Designing a minibinder for an archaeal nucleoside 2-deoxyribosyltransferase

A helix-borne tryptophan, with its broad aromatic face, is the landmark of this site on nucleoside 2-deoxyribosyltransferase from a Thermococci archaeon. The 89-residue binder meets the site with its first and third helices. All structures and outcomes here are computed, not measured.

Target sequence: MVICMKAIVCGSSSHLKELRKAQEFLSELGYEVIDQFDLNYTGKLFSPRDLEEIHSIVRHDISKVLEADIVFLLAENPSWGAAIEAMIAKQLGKKVVLMLKKERRRELGSPWPFVISDEILEY

Starting binder, the first baseline: GSDDEEELIDFLADFYAEFIVAMNSGDFESFDFEKFLDNGNPREKRMLKNDLKFMLKMMEEAEERSGGDDDDLKKFIKQVKKYLKELDN

Changes are always in the binder, and they carry forward only when a mutant becomes the baseline.

1. Is D14Y/M55K worth synthesizing for tighter binding? Result: No, it is predicted to bind far worse. In the baseline, D14 hydrogen-bonds to target H55, and binder M55 lies against target W80 and I84. The mutant cannot be placed reliably. A charge on that nonpolar patch is a plausible cost, but either change could be responsible.

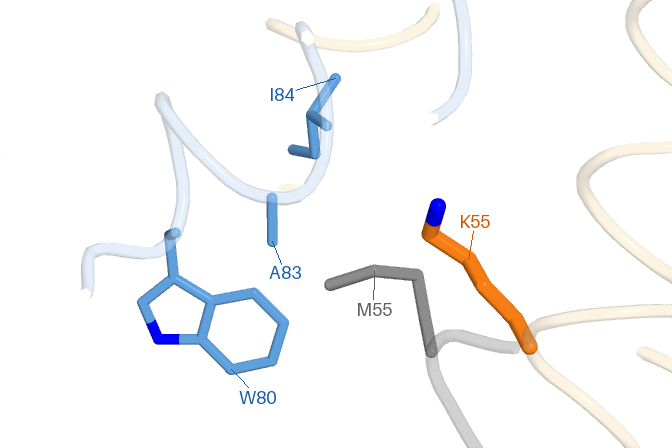
M55K beside target W80, A83 and I84, with the old side chain gray, the new one orange and target residues blue. Each close-up shows one of several predicted models, with close polar atoms joined by dashes; the text follows the consensus of the predictions, so the two can differ.

2. How does E6Y/I9M/F54L affect the bound state? Result: The modelled complex is greatly destabilised. E6 only grazes target R59, but I9 rests on target I62 and L66, and F54 on target M87, W112 and I116. Two nonpolar patches are altered together, and no dependable binding arrangement emerges to show which matters.

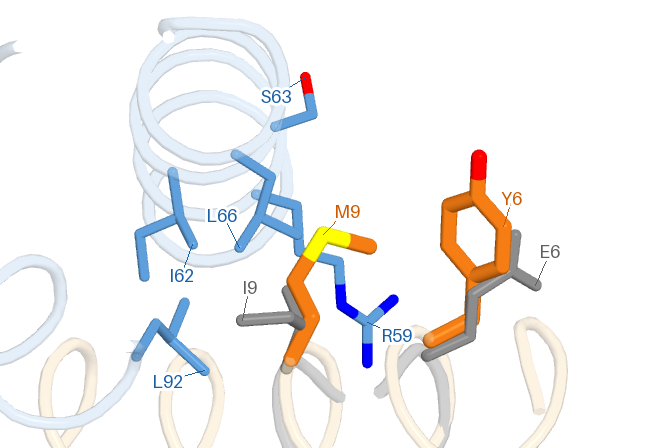
I9M and E6Y with target R59, I62, S63, L66 and L92.

3. Should D10W/D14L be a priority to make? Result: No, predicted binding falls steeply. The mutant's position is uncertain, but its nonpolar side chains can replace neither D10's salt bridge to target R59 nor D14's hydrogen bond to target H55, which may explain the fall.

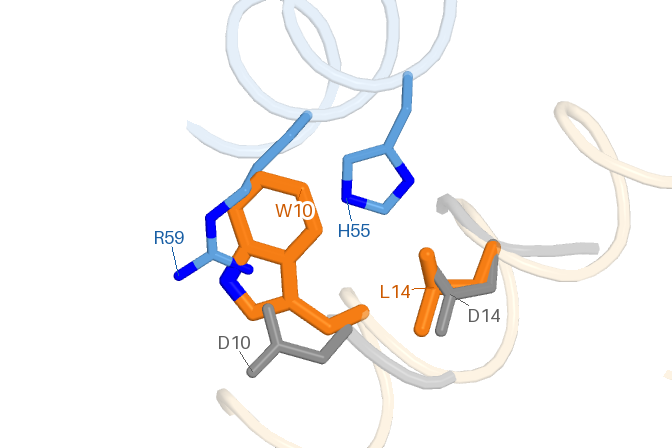
D10W and D14L, overlaid on the baseline's pose, with target H55 and R59.

4. Does L8F/D27F weaken or strengthen binding? Result: It weakens predicted binding. L8 only brushes target L92, D27 sits in a loop with no lasting target contact, and neither phenylalanine engages. Despite gains elsewhere, binder I9 leaves target I62 and binder L12 leaves target I88, suggesting an indirect cost.

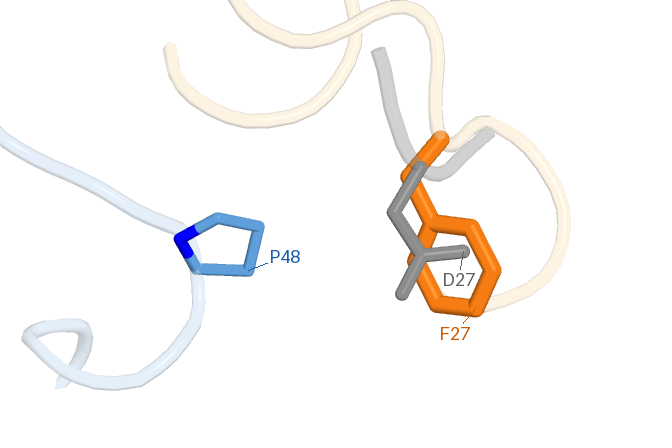
D27F with target P48.

5. Is Y16E/V21M worth making for a tighter binder? Result: Likely yes; predicted binding improves, and this becomes the baseline. Y16 touches target I84, whereas E16 reaches target V58, G81, I84 and E85. M21 keeps target P48 and trades I54 for L51. Flexible side chains may fit well enough to offset E16's like charge near E85, though neither change is tested alone.

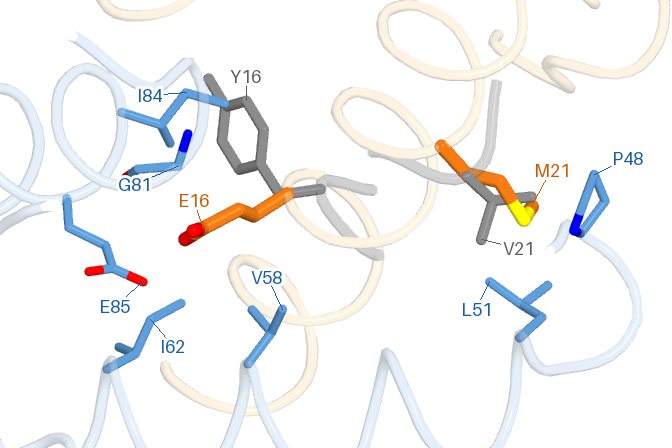
Y16E and V21M with target P48, L51, V58, I62, G81, I84 and E85.

6. What does E6Y/L12W/E18I do to the bound state? Result: It is strongly destabilised in the prediction. E6 and E18 have little or no target contact, while L12 leans on target I88. Tryptophan may be too bulky there, but without a trustworthy model of the complex this remains a guess.

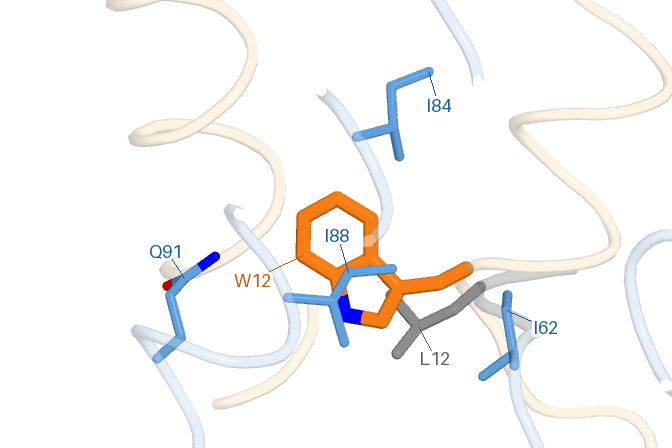
L12W, overlaid on the baseline's pose, with target I62, I84, I88 and Q91.

7. Does D14H/E16N/R43Q deserve priority? Result: No, expected binding drops sharply. H14 keeps the hydrogen bond to target H55, and Q43 gives up only a glancing touch on target L92. The shorter N16 retains target I84 but loses V58, G81 and E85, while binder I20 and M59 leave target W80. That thinner coverage may be the cost.

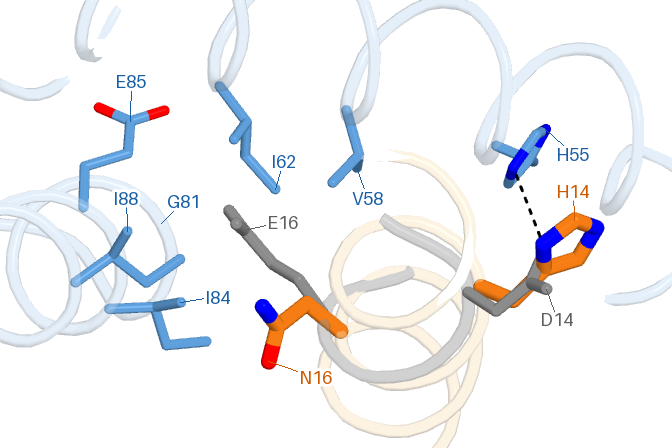
E16N and D14H with target H55, V58, I62, G81, I84, E85 and I88.

8. Is binding stronger or weaker with M47S/D51N/E61P? Result: Much weaker, by prediction. Binder S47 and N51 preserve hydrogen bonds to target Q91, but the former loses close contact with target Q91 and L92, and the latter with target M87. P61 lets go of target P111 and may distort its own helix. Hydrogen bonds alone appear insufficient here.

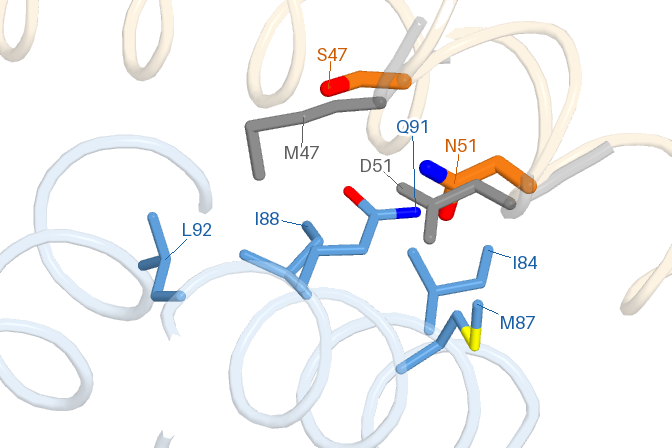
D51N and M47S with target I84, M87, I88, Q91 and L92.

9. Would D51M be worth synthesizing for higher affinity? Result: Probably, since computed binding improves; it becomes the baseline. D51 touches target M87 and hydrogen-bonds to target Q91. Methionine gives up that bond but covers both M87 and I88. This isolated change suggests that the patch prefers a nonpolar partner to a carboxylate.

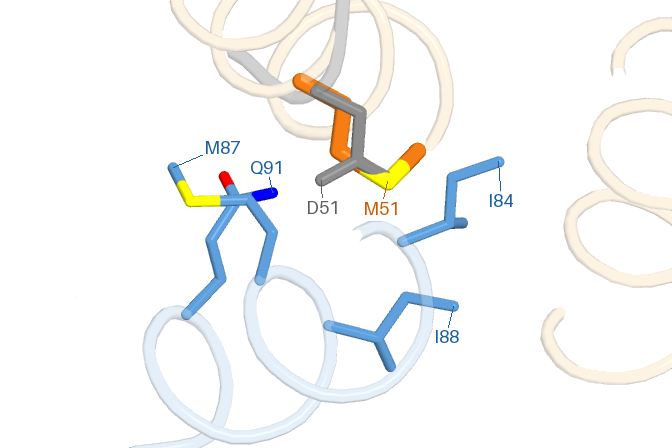
D51M with target I84, M87, I88 and Q91.

10. What is the impact of E6D/L12Q on the bound state? Result: Its predicted stability is about the same. In this baseline E6 forms a salt bridge with target R59, which the shorter D6 loses. Q12 rests on target I88 as leucine does. The bridge seems dispensable and glutamine tolerable, unless their effects cancel.

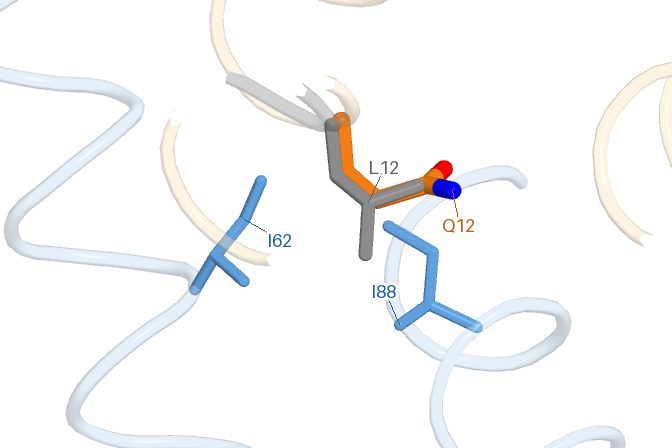
L12Q with target I62 and I88.

11. Should E18K move up the queue? Result: There is no particular reason; predicted binding is essentially unchanged. E18 touches target L51 and H55, whereas lysine keeps only L51, and binder D14 loses its hydrogen bond to H55. Charge at position 18 appears to matter little.

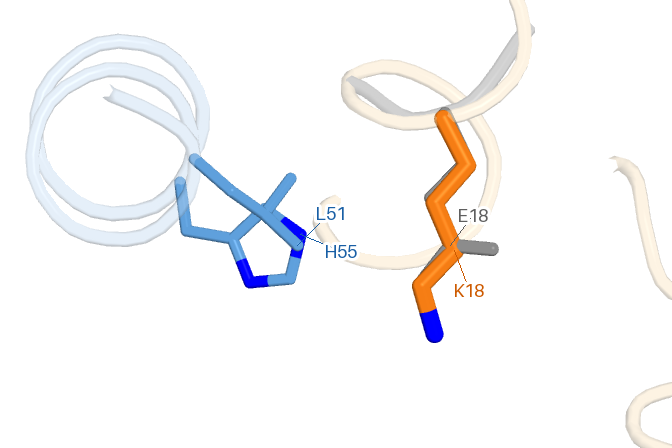
E18K with target L51 and H55.

12. Does D10N/E16M/R46Y strengthen or weaken binding? Result: It weakens binding in the model. N10 reduces the salt bridge with target R59 to a hydrogen bond. M16 keeps glutamate's contacts, adds target I62 and removes the charge near target E85. Position 46 skims target Q91 either way. The lost salt bridge is a reasonable suspect, but is not isolated.

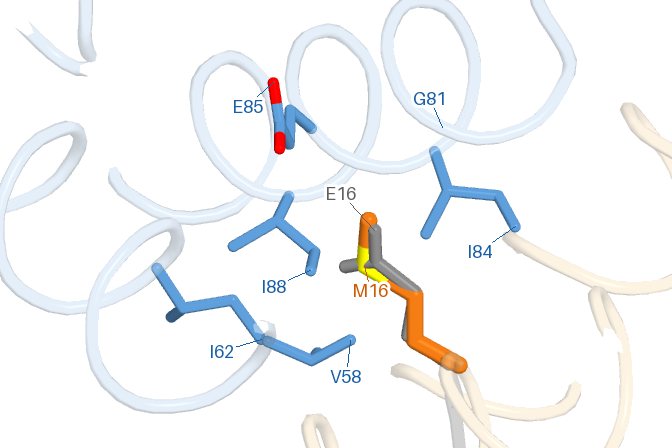
E16M with target V58, I62, G81, I84, E85 and I88.

13. Is I20V/F54T/A62L worth making for tighter binding? Result: Likely yes; predicted binding rises, making this the baseline. Position 20 shifts from target G81 to W80. T54 keeps target M87 but relinquishes W112 and I116, and binder position 62 has no lasting target contact either way. Binder M55 gains target W80 and M87, and E18 hydrogen-bonds to target H55. Smaller side chains may let the helices settle closer, though no single change can be credited.

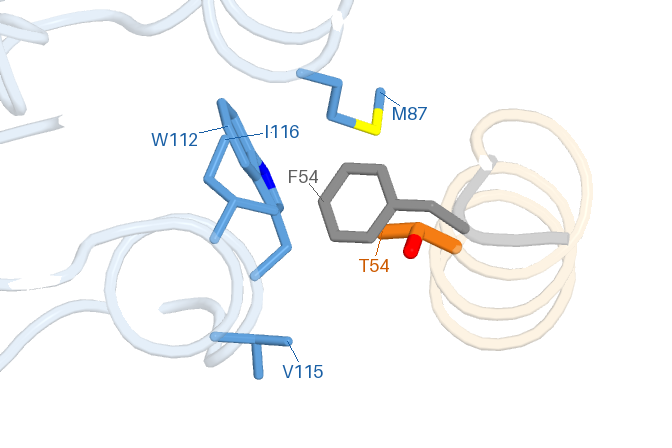
F54T with target M87, W112, V115 and I116.

14. How does the bound state respond to D10F/A13V/E16Q? Result: It is predicted to be heavily destabilised. F10 touches target R59 without a salt bridge. V13 adds target H55 and I62 to alanine's V58 and R59. Q16 hydrogen-bonds to the backbone of target G81 and leaves E85. Binder E5 and I9 lose contacts, so valine may be prying helix 1 away, compounding the lost charge pair.

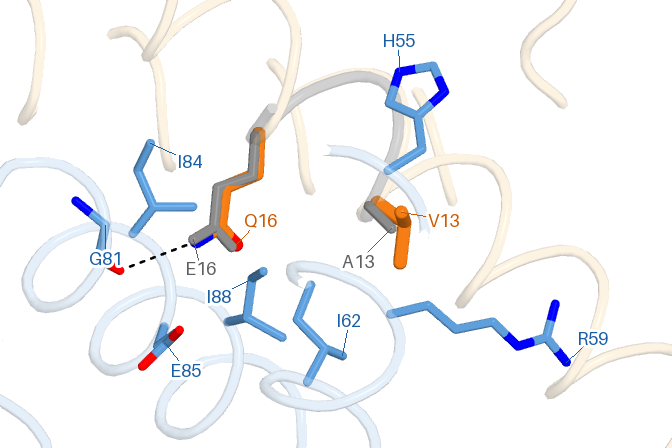
E16Q and A13V with target H55, R59, I62, G81, I84, E85 and I88.

15. Should M59L be prioritized? Result: Not especially; expected binding stays about level. Leucine lies against target W80 just as methionine does, so either nonpolar side chain seems to serve. Binder E18 loses its hydrogen bond to target H55 with little apparent cost.

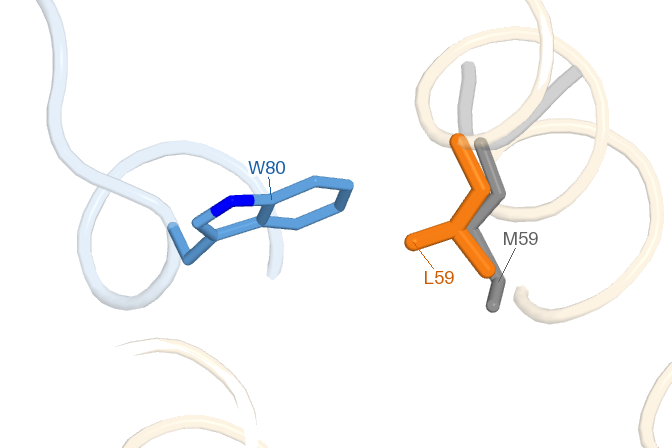
M59L with target W80.

16. Does E18R/R65K weaken or strengthen binding? Result: Neither; the prediction holds roughly steady. R18 keeps target L51 but loses H55. R65 hydrogen-bonds to the backbone of target G109, whereas K65 merely grazes G109 and S110. These outlying polar contacts seem to contribute little.

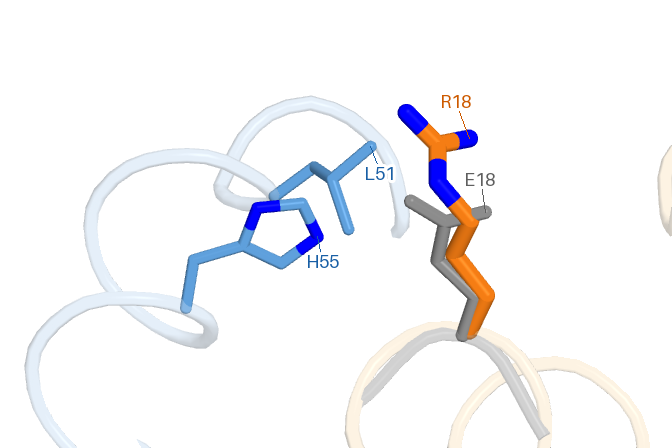
E18R with target L51 and H55.

The best design overall is mutant 13, carrying Y16E/I20V/V21M/D51M/F54T/A62L. It is predicted to bind far better than the start, with a confidently modelled interface.

Final sequence: GSDDEEELIDFLADFEAEFVMAMNSGDFESFDFEKFLDNGNPREKRMLKNMLKTMLKMMEELEERSGGDDDDLKKFIKQVKKYLKELDN

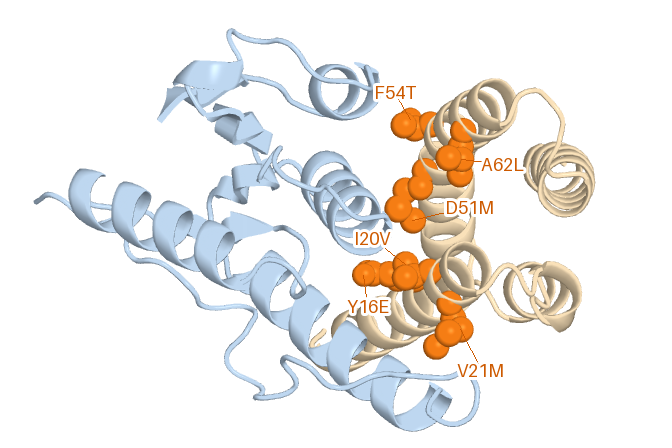
The final complex, with the target pale blue, the binder pale orange and side chains that differ from the start as orange spheres.

The predictions favor nonpolar cover for target W80, supplied by binder F19, V20, M23, M55, M58 and M59. They also favor methionine at binder position 51, over target M87 and I88, the only improvement traced to a single change. Binder M47 adjoins target Q91 and L92, I9 covers target I62 and L66, and M21 lies by target P48. Binder position 54 need not be aromatic, at least alongside V20 and L62.

On helix 1, the predictions favor keeping D10 opposite target R59, D14 by target H55, a small residue at 13 and glutamate at 16. Every mutant replacing one of these fares worse, though always with other changes present. Binder position 18 accepts either charge. Changes to treat warily, likewise seen only in combination, are lysine at binder position 55, tryptophan at 12, serine at 47, proline at 61 and aromatics at 6, 8 or 27.